An arginine projecting from a helix sat at the center of this site on the DNA-binding transcriptional regulator BolA from Alphaproteobacteria. Both the heavy chain (HC) and the light chain (LC) of an antibody Fv reached it. All structures and binding effects here, however plausible, were computed and not measured.

Target: MSRADEIQSKLEAAFEASQIEVRNDSGRHAGHSGDDGSGESHFHVVLRAPEFAGQSRIARHRAVHSALGPELVSAIHALSLDLDT

Starting Fv: VH: EVQLVESGGGLVQPGGSLRLSCAASGFTFSDFNMNWVRQAPGKGLEWVGEIRLILSIWTTHYAESVKGRFTISRDDSKNSLYLQMNSLKTEDTAVYYCARDRSNWEDSDDPRLYEAPWGQGTTVTVSS VL: DIVMTQTPLSLSVTPGQPASISCKSSQSGVDEDFSRFLNWVLQKPGQSPQRLIYEASKRDSGVPDRFSGSGSGTDFTLKISRVEAEDVGVYYCMQNLLITTFGQGTKLEIK

Structure prediction before any mutation:
Amino acid sequence: MSRADEIQSKLEAAFEASQIEVRNDSGRHAGHSGDDGSGESHFHVVLRAPEFAGQSRIARHRAVHSALGPELVSAIHALSLDLDT
Amino acid sequence: EVQLVESGGGLVQPGGSLRLSCAASGFTFSDFNMNWVRQAPGKGLEWVGEIRLILSIWTTHYAESVKGRFTISRDDSKNSLYLQMNSLKTEDTAVYYCARDRSNWEDSDDPRLYEAPWGQGTTVTVSS
Amino acid sequence: DIVMTQTPLSLSVTPGQPASISCKSSQSGVDEDFSRFLNWVLQKPGQSPQRLIYEASKRDSGVPDRFSGSGSGTDFTLKISRVEAEDVGVYYCMQNLLITTFGQGTKLEIK
């Protein structure tokens, strides 16, 4: 299972999302210090979920990090999030 | 005025238990996440744990050094945060602070709504 | 866990001179918006900690404008443009993305 598939699955489990897009951006970061050569180190996530209503931006980021869990988050060198309702 | 007041510290033998309390006033306690932070004599600040609202559920997280021994709880009707400390060790000797984190519900430019007040601390000494 | 590393660990400054403290995070688990979770905390001698800076660069209420924070990614800096005697104490960088971690602290002394 790819990290993108794992991210997708964990977000689907945690949110009643209308939109989940997971993009592997690792190719754009090849050769940088954060690149482990796996092709699975850099991700961009678009998530649209009603659970975000009334939540601050910081709370939304924390909810996503909680849903992914510390093991997956620590395996990702860079995570970019685009979060809204 | 926002205030946090810790209590319940004292002298206890290794293996003993203590329960710390933090009384909150001057803000809507149920809107805010809370932390426990400690400082051993002559040492830096060490995070102990938090209670945080994640997707409508009050969720706790702990430093590895206290996991399984300490339990954080809150009672919003009493504006109080608690730290139950069990199986205490000499390395748990510290001043314990409660600290307010940011609200989950506000994206205001008013810096007073983002204040992170700390209590005065309560001293726990674990010694035989 | 995100590790926060401060340099220097101790700093002795003549009154009126600038001071600068560096804070670097480990790269593991770093969010592109990580600066939103980066804080600076001061503990003056015999006092409880007090936050000075939140979201890397925003001053808390009542904090003098001689304190400024900057940085992004994994590298952050606290600057004091003109150190005063009341600025003595230990400065911590702190991140609270999910769990909270502190840097080791930087002791600021006047001399």

Numbering ran sequentially along each chain, and residues without an HC or LC label belong to the target. The central arginine, R62, formed a salt bridge with HC D101 and hydrogen bonds with LC N96 and LC L97. CDR-L1 spanned the same helix and the neighboring strand at L79. Each round was compared with the parent sequence, the best design up to that point.

Round 1 combined HC S103R, HC W105Q, HC D107L and LC G29Y. The tryptophan had rested on G54 and Q55, the serine grazed S56, the glycine grazed H65, and the aspartate had no regular partner. Binding under these changes was predicted to be impaired. No reliable pose emerged, and no single change could be blamed.

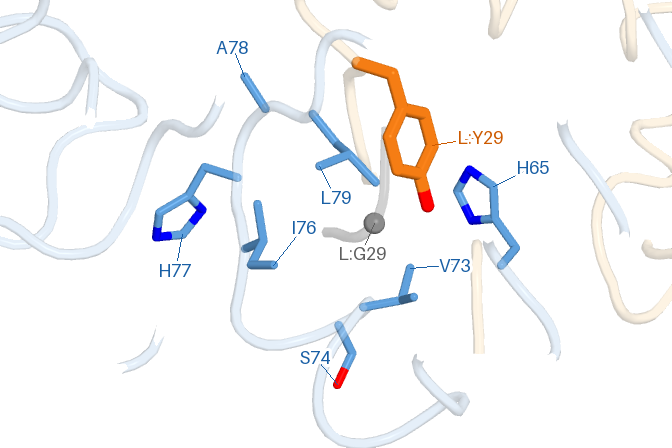
LC G29Y overlaid on the parent pose near H65 and H77, with the old residue gray, the new one orange and target residues blue. Dashes in these pictures mark polar contacts in a single prediction; a bond that most other predictions lack is treated as absent in the text.

Round 2 made HC N104L, LC S28R, LC E32H and LC F37T. The asparagine had hydrogen-bonded to S56 and the glutamate to L79 and S80. The phenylalanine covered I58, H61 and R62, while the serine was unengaged. Variant versus parent sequence in predicted binding: a large advantage to the parent. Placement was uncertain, though losing the broad aromatic contact may have contributed.

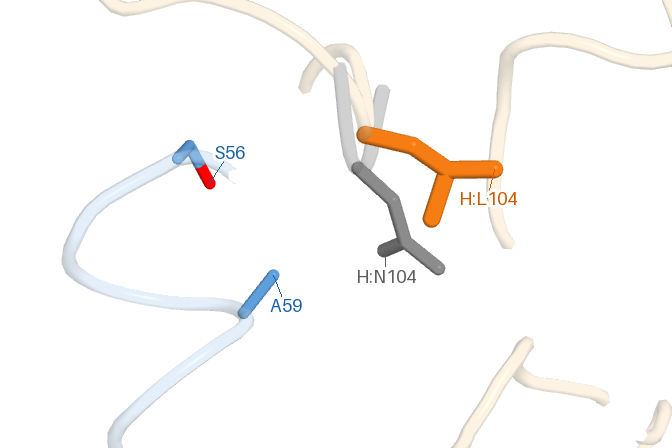
HC N104L beside S56 and A59.

Round 3 tried LC L98A, at a CDR-L3 leucine lying against S66. For this change, the model expected binding to fall sharply. It gave no dependable pose, but alanine was plausibly too short to cover that part of the helix.

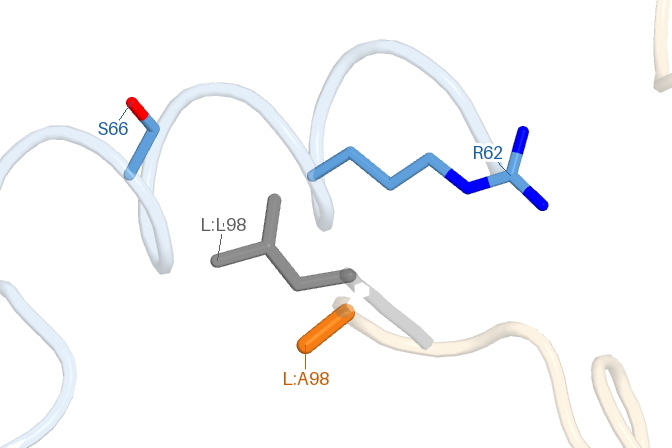
LC L98A overlaid on the parent pose near R62 and S66.

Round 4 brought HC I54L, HC S103T and LC Q27N. The isoleucine had leaned on A63 and S66, while the serine and glutamine brushed S56 and H77, respectively. Introducing the three gave a decline in predicted binding. With the geometry unresolved, contacts did not explain the cost of such conservative changes.

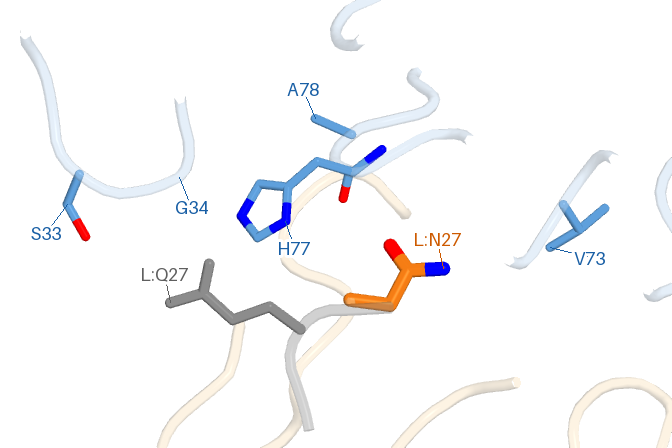
LC Q27N with V73, H77 and A78.

Round 5 joined HC L55I, LC E32I and LC E55Q. The leucine had nestled among F15, E51 and A63, LC E32 held the strand, and LC E55 skimmed I58. Computed binding under this set was severely impaired. No clear pose formed. Branching near the backbone may have suited one of the isoleucine sites poorly.

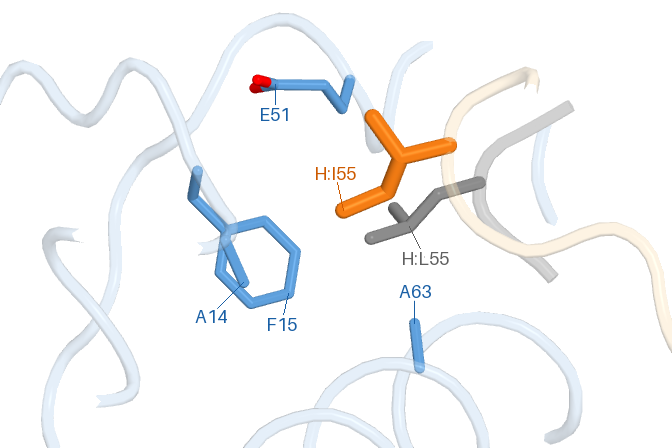
HC L55I among A14, F15, E51 and A63.

Round 6 tested HC W105Y, at the CDR-H3 tryptophan over G54 and Q55. Against the parent sequence, the predicted advantage went to the parent by a wide margin. The variant could not be placed reliably. In this sequence context, the larger ring may have helped seat the loop.

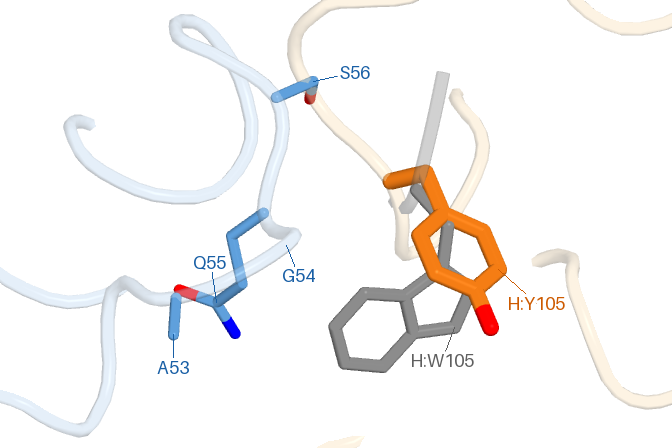
HC W105Y overlaid on the parent pose near G54 and Q55.

Round 7 made HC E106P, where the glutamate had only just reached S56. The model expected binding to fall steeply. There was no trustworthy pose, but proline restricts the backbone and removes an amide hydrogen, so it may have distorted CDR-H3.

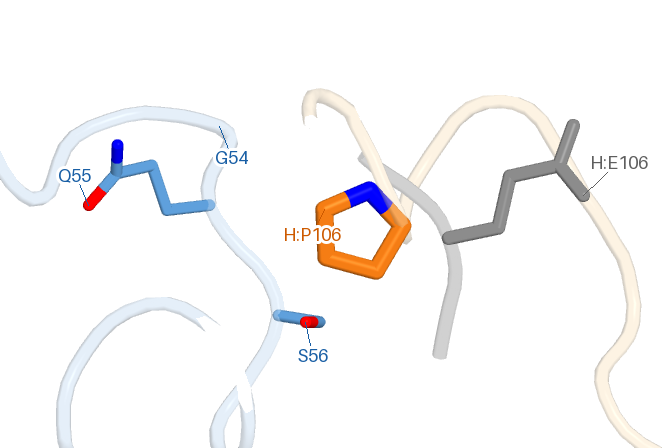
HC E106P overlaid on the parent pose near Q55 and S56.

Round 8 combined HC I54E, HC L55M and HC D101E. The first two positions had covered the patch around F15, A63 and S66, and the aspartate paired with R62. Introducing them brought a large decline in modelled binding and no settled pose. Placing a charge against nonpolar A63 was one possible cost.

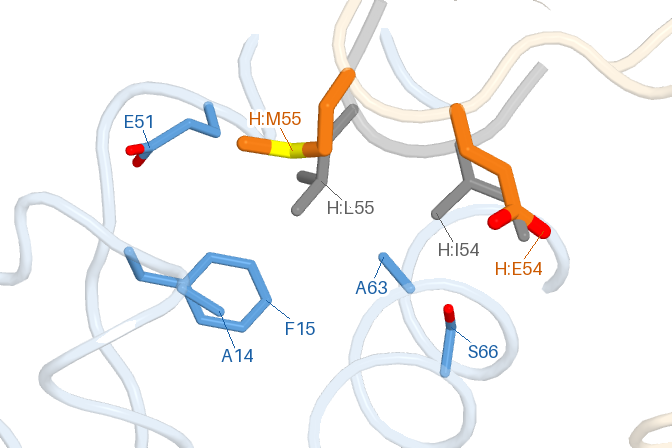
HC L55M and HC I54E overlaid on the parent pose near F15, A63 and S66.

Round 9 tried HC D107E, LC N96D and LC L98I. The aspartate had no lasting contact, the asparagine hydrogen-bonded to R62, and the leucine met S66. Binding was predicted to be greatly impaired, and the pose was indeterminate. Offering R62 a negative charge was evidently not enough in this combination.

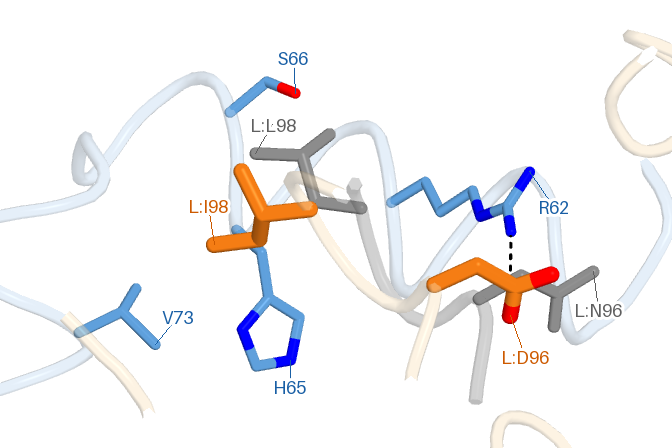
LC L98I and LC N96D near R62, H65 and S66.

Round 10 tested HC L55R, at the leucine touching F15, E51 and A63. In predicted binding, the comparison strongly favored the parent sequence. No credible pose remained. Despite the nearby E51, this largely nonpolar patch probably suited leucine's shape better than a long, charged side chain.

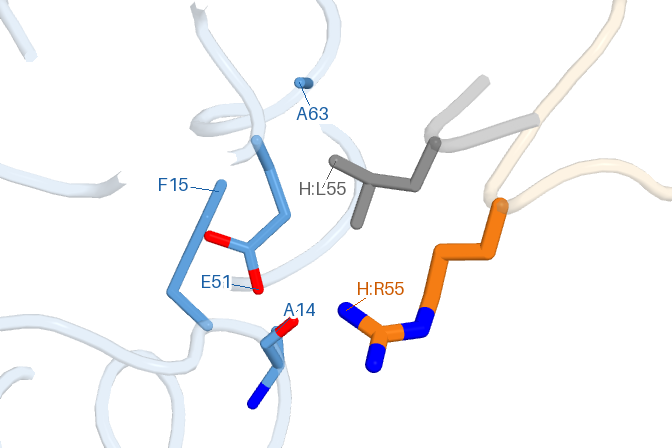
HC L55R overlaid on the parent pose near F15, E51 and A63.

Round 11 made LC E32S. The glutamate had bonded backbone to backbone with L79, and both touched and hydrogen-bonded to S80. For this change, the model expected binding to rise, and the variant became the parent sequence. Serine kept the L79 bond and still lay against S80 without the hydrogen bond, while HC N104 left A59. Backbone pairing seemed to be what mattered, and a small side chain may have eased it.

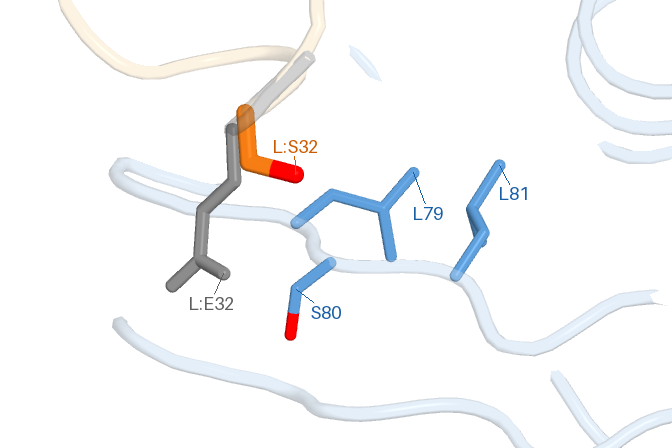
LC E32S beside L79, S80 and L81.

Round 12 combined HC R52W, LC V30T and LC R36I. The arginines had pressed against the like-charged R62 and R57, respectively, and the valine's backbone bonded to L79. Introducing these gave an improvement in predicted binding, and all three were carried forward. Tryptophan lay on R62, isoleucine met H61, and threonine retained the L79 bond. R62 switched its salt bridge from HC D101 to HC E50, and LC L98 gained a backbone hydrogen bond to R62 and contact with P70. Relief of charge repulsion was a possible reason, but no change was isolated.

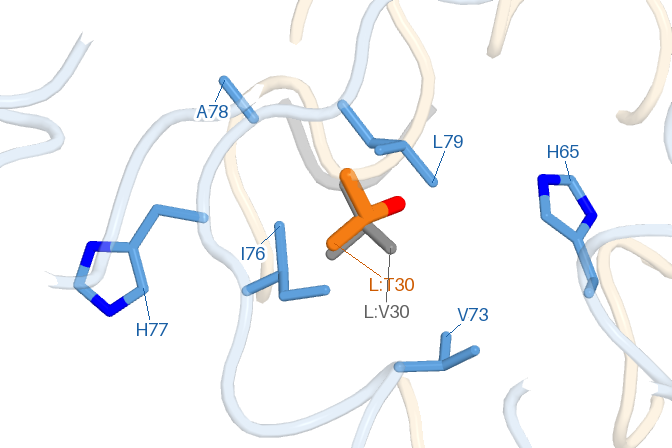
LC V30T near H65, H77 and L79.

Round 13 tried LC D31I, at an aspartate hydrogen-bonded to H61 and H65. Binding under this change was predicted to be impaired. Isoleucine touched H61 and L81 and made a backbone bond with L79, but the histidine bonds vanished and LC D33 slipped off H61. The new contacts apparently could not replace the polar ones.

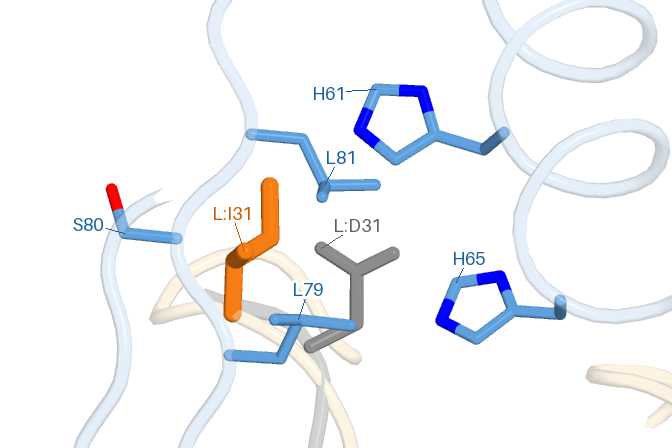
LC D31I among H61, H65, L79 and L81.

Round 14 made LC D31V, at the same histidine-bonded aspartate. Valine versus the parent sequence in computed binding: advantage to the parent. Valine touched both histidines without bonding to them, while LC D33 lost its packing against H61 and LC L98 against H65. Both variants suggested that the histidines favored a hydrogen-bonding partner.

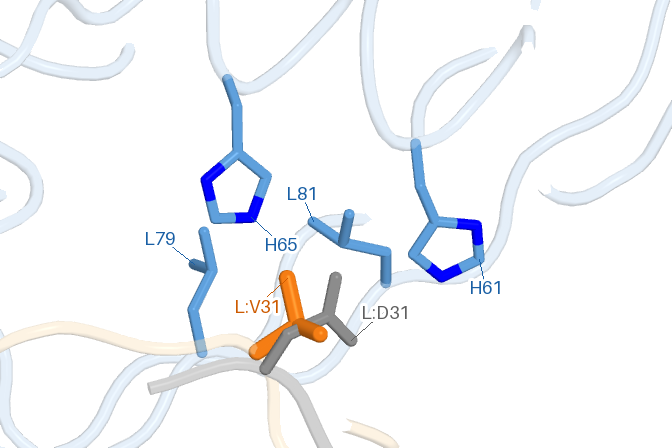
LC D31V beside H61 and H65.

Round 15 tested LC S28F, where serine had made glancing contact with H77 and A78. The model expected binding to hold about level, and the parent sequence was retained. The ring settled on H77, but HC L55 lost a contact with A14 and LC L98 its backbone bond to R62, perhaps cancelling any gain.

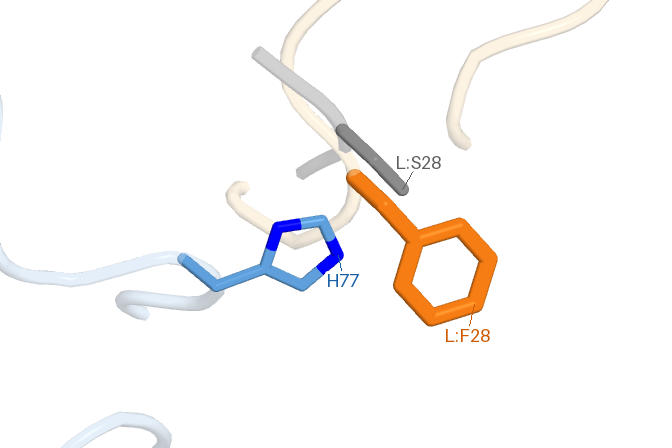
LC S28F beside H77.

Round 16 paired the reversions HC W52R and LC I36R with HC S103A and HC W105Y. The outgoing residues had touched R62, H61, S56 (faintly) and Q55, respectively. Introducing all four yielded an improvement in predicted binding and a new parent sequence. The arginines again faced R62 and R57, and neither alanine nor tyrosine held a steady contact. LC R36 and LC E55 closed on I58, HC E106 met S56, and LC N96 hydrogen-bonded to R62. The HC E50 salt bridge was lost, as were the contacts of HC L55 with A14 and HC R102 with I58.

The contacts did not clearly explain the gain, which weakened the repulsion argument from round 12. HC W105Y had been very costly alone, so its effect probably depended on the surrounding sequence.

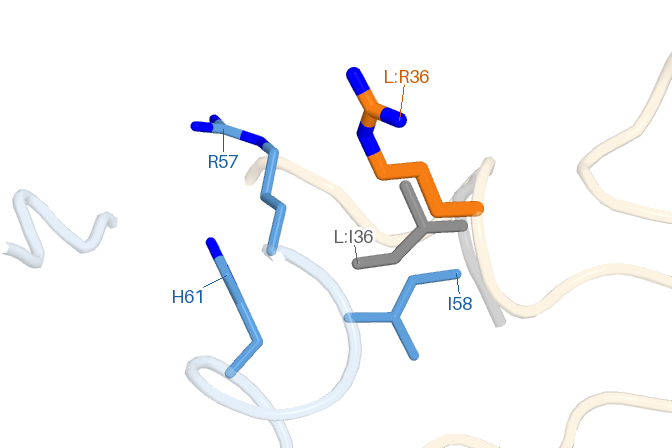
LC I36R near R57, I58 and H61.

Round 17 made HC L55V, HC E106D, LC D33E and LC F37I. The leucine had contacted F15, E51 and A63, and the glutamate bonded to S56. The aspartate paired with R57 and touched H61, and the phenylalanine spanned I58, H61 and R62. Binding under these changes was predicted to be heavily impaired. Valine reached only E51 and isoleucine only I58. HC D106 lost the S56 hydrogen bond, while LC E33 kept the salt bridge but left H61. Thinner packing was the likely cause, despite new contacts from LC L97 to I58 and R62.

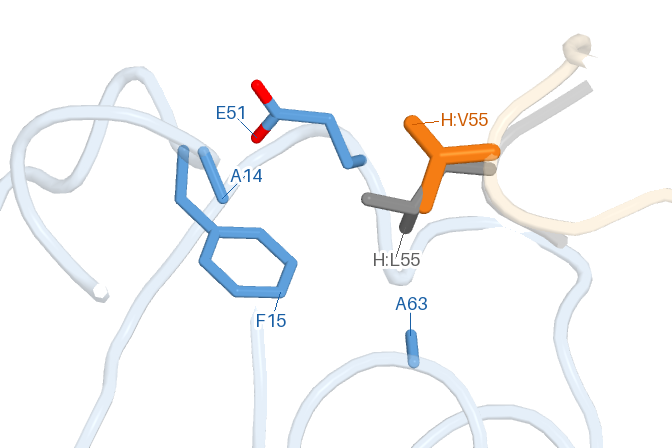
HC L55V with F15, E51 and A63.

The best design came from round 16 and differed from the start by HC S103A, HC W105Y, LC V30T and LC E32S. Its predicted binding was far better than that of the starting Fv, with moderate confidence in the modelled interface.

Final Fv: VH: EVQLVESGGGLVQPGGSLRLSCAASGFTFSDFNMNWVRQAPGKGLEWVGEIRLILSIWTTHYAESVKGRFTISRDDSKNSLYLQMNSLKTEDTAVYYCARDRANYEDSDDPRLYEAPWGQGTTVTVSS VL: DIVMTQTPLSLSVTPGQPASISCKSSQSGTDSDFSRFLNWVLQKPGQSPQRLIYEASKRDSGVPDRFSGSGSGTDFTLKISRVEAEDVGVYYCMQNLLITTFGQGTKLEIK

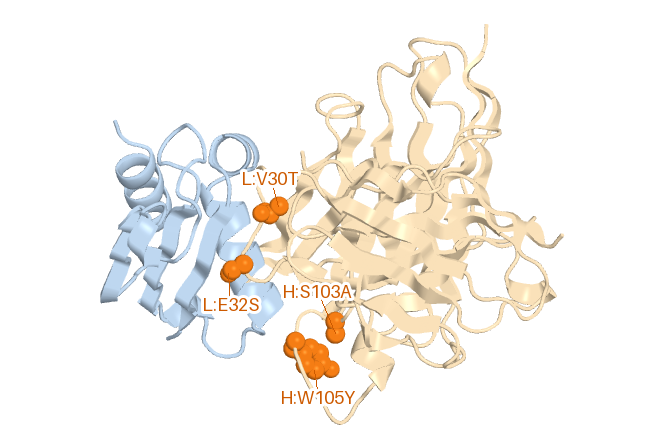
The final complex, with the target pale blue, the binder pale orange and side chains that differ from the start as orange spheres.

Overall, the predictions favored a CDR-L1 whose backbone paired with H77 and L79 through LC G29, LC T30 and LC S32. That small serine was the only change to help in isolation. Along the helix, they favored LC D31 hydrogen-bonding to H61 and H65, and the bulk of LC L98 over S66. The best model also kept an acid, LC D33, at R57, an aromatic ring, LC F37, across I58, H61 and R62, and hydrogen bonds to R62 from LC N96 and LC L97, though none of these was tested alone. On the heavy chain, nonpolar HC I54 and HC L55 covered the patch around A63, and HC E106 bonded to S56.

The predictions argued against nonpolar replacements for LC D31, arginine in place of HC L55, proline in place of HC E106, and trimming LC L98 to alanine. Like charges near R57 and R62 were tolerated, and tyrosine at HC position 105 was accepted only in the company of other changes.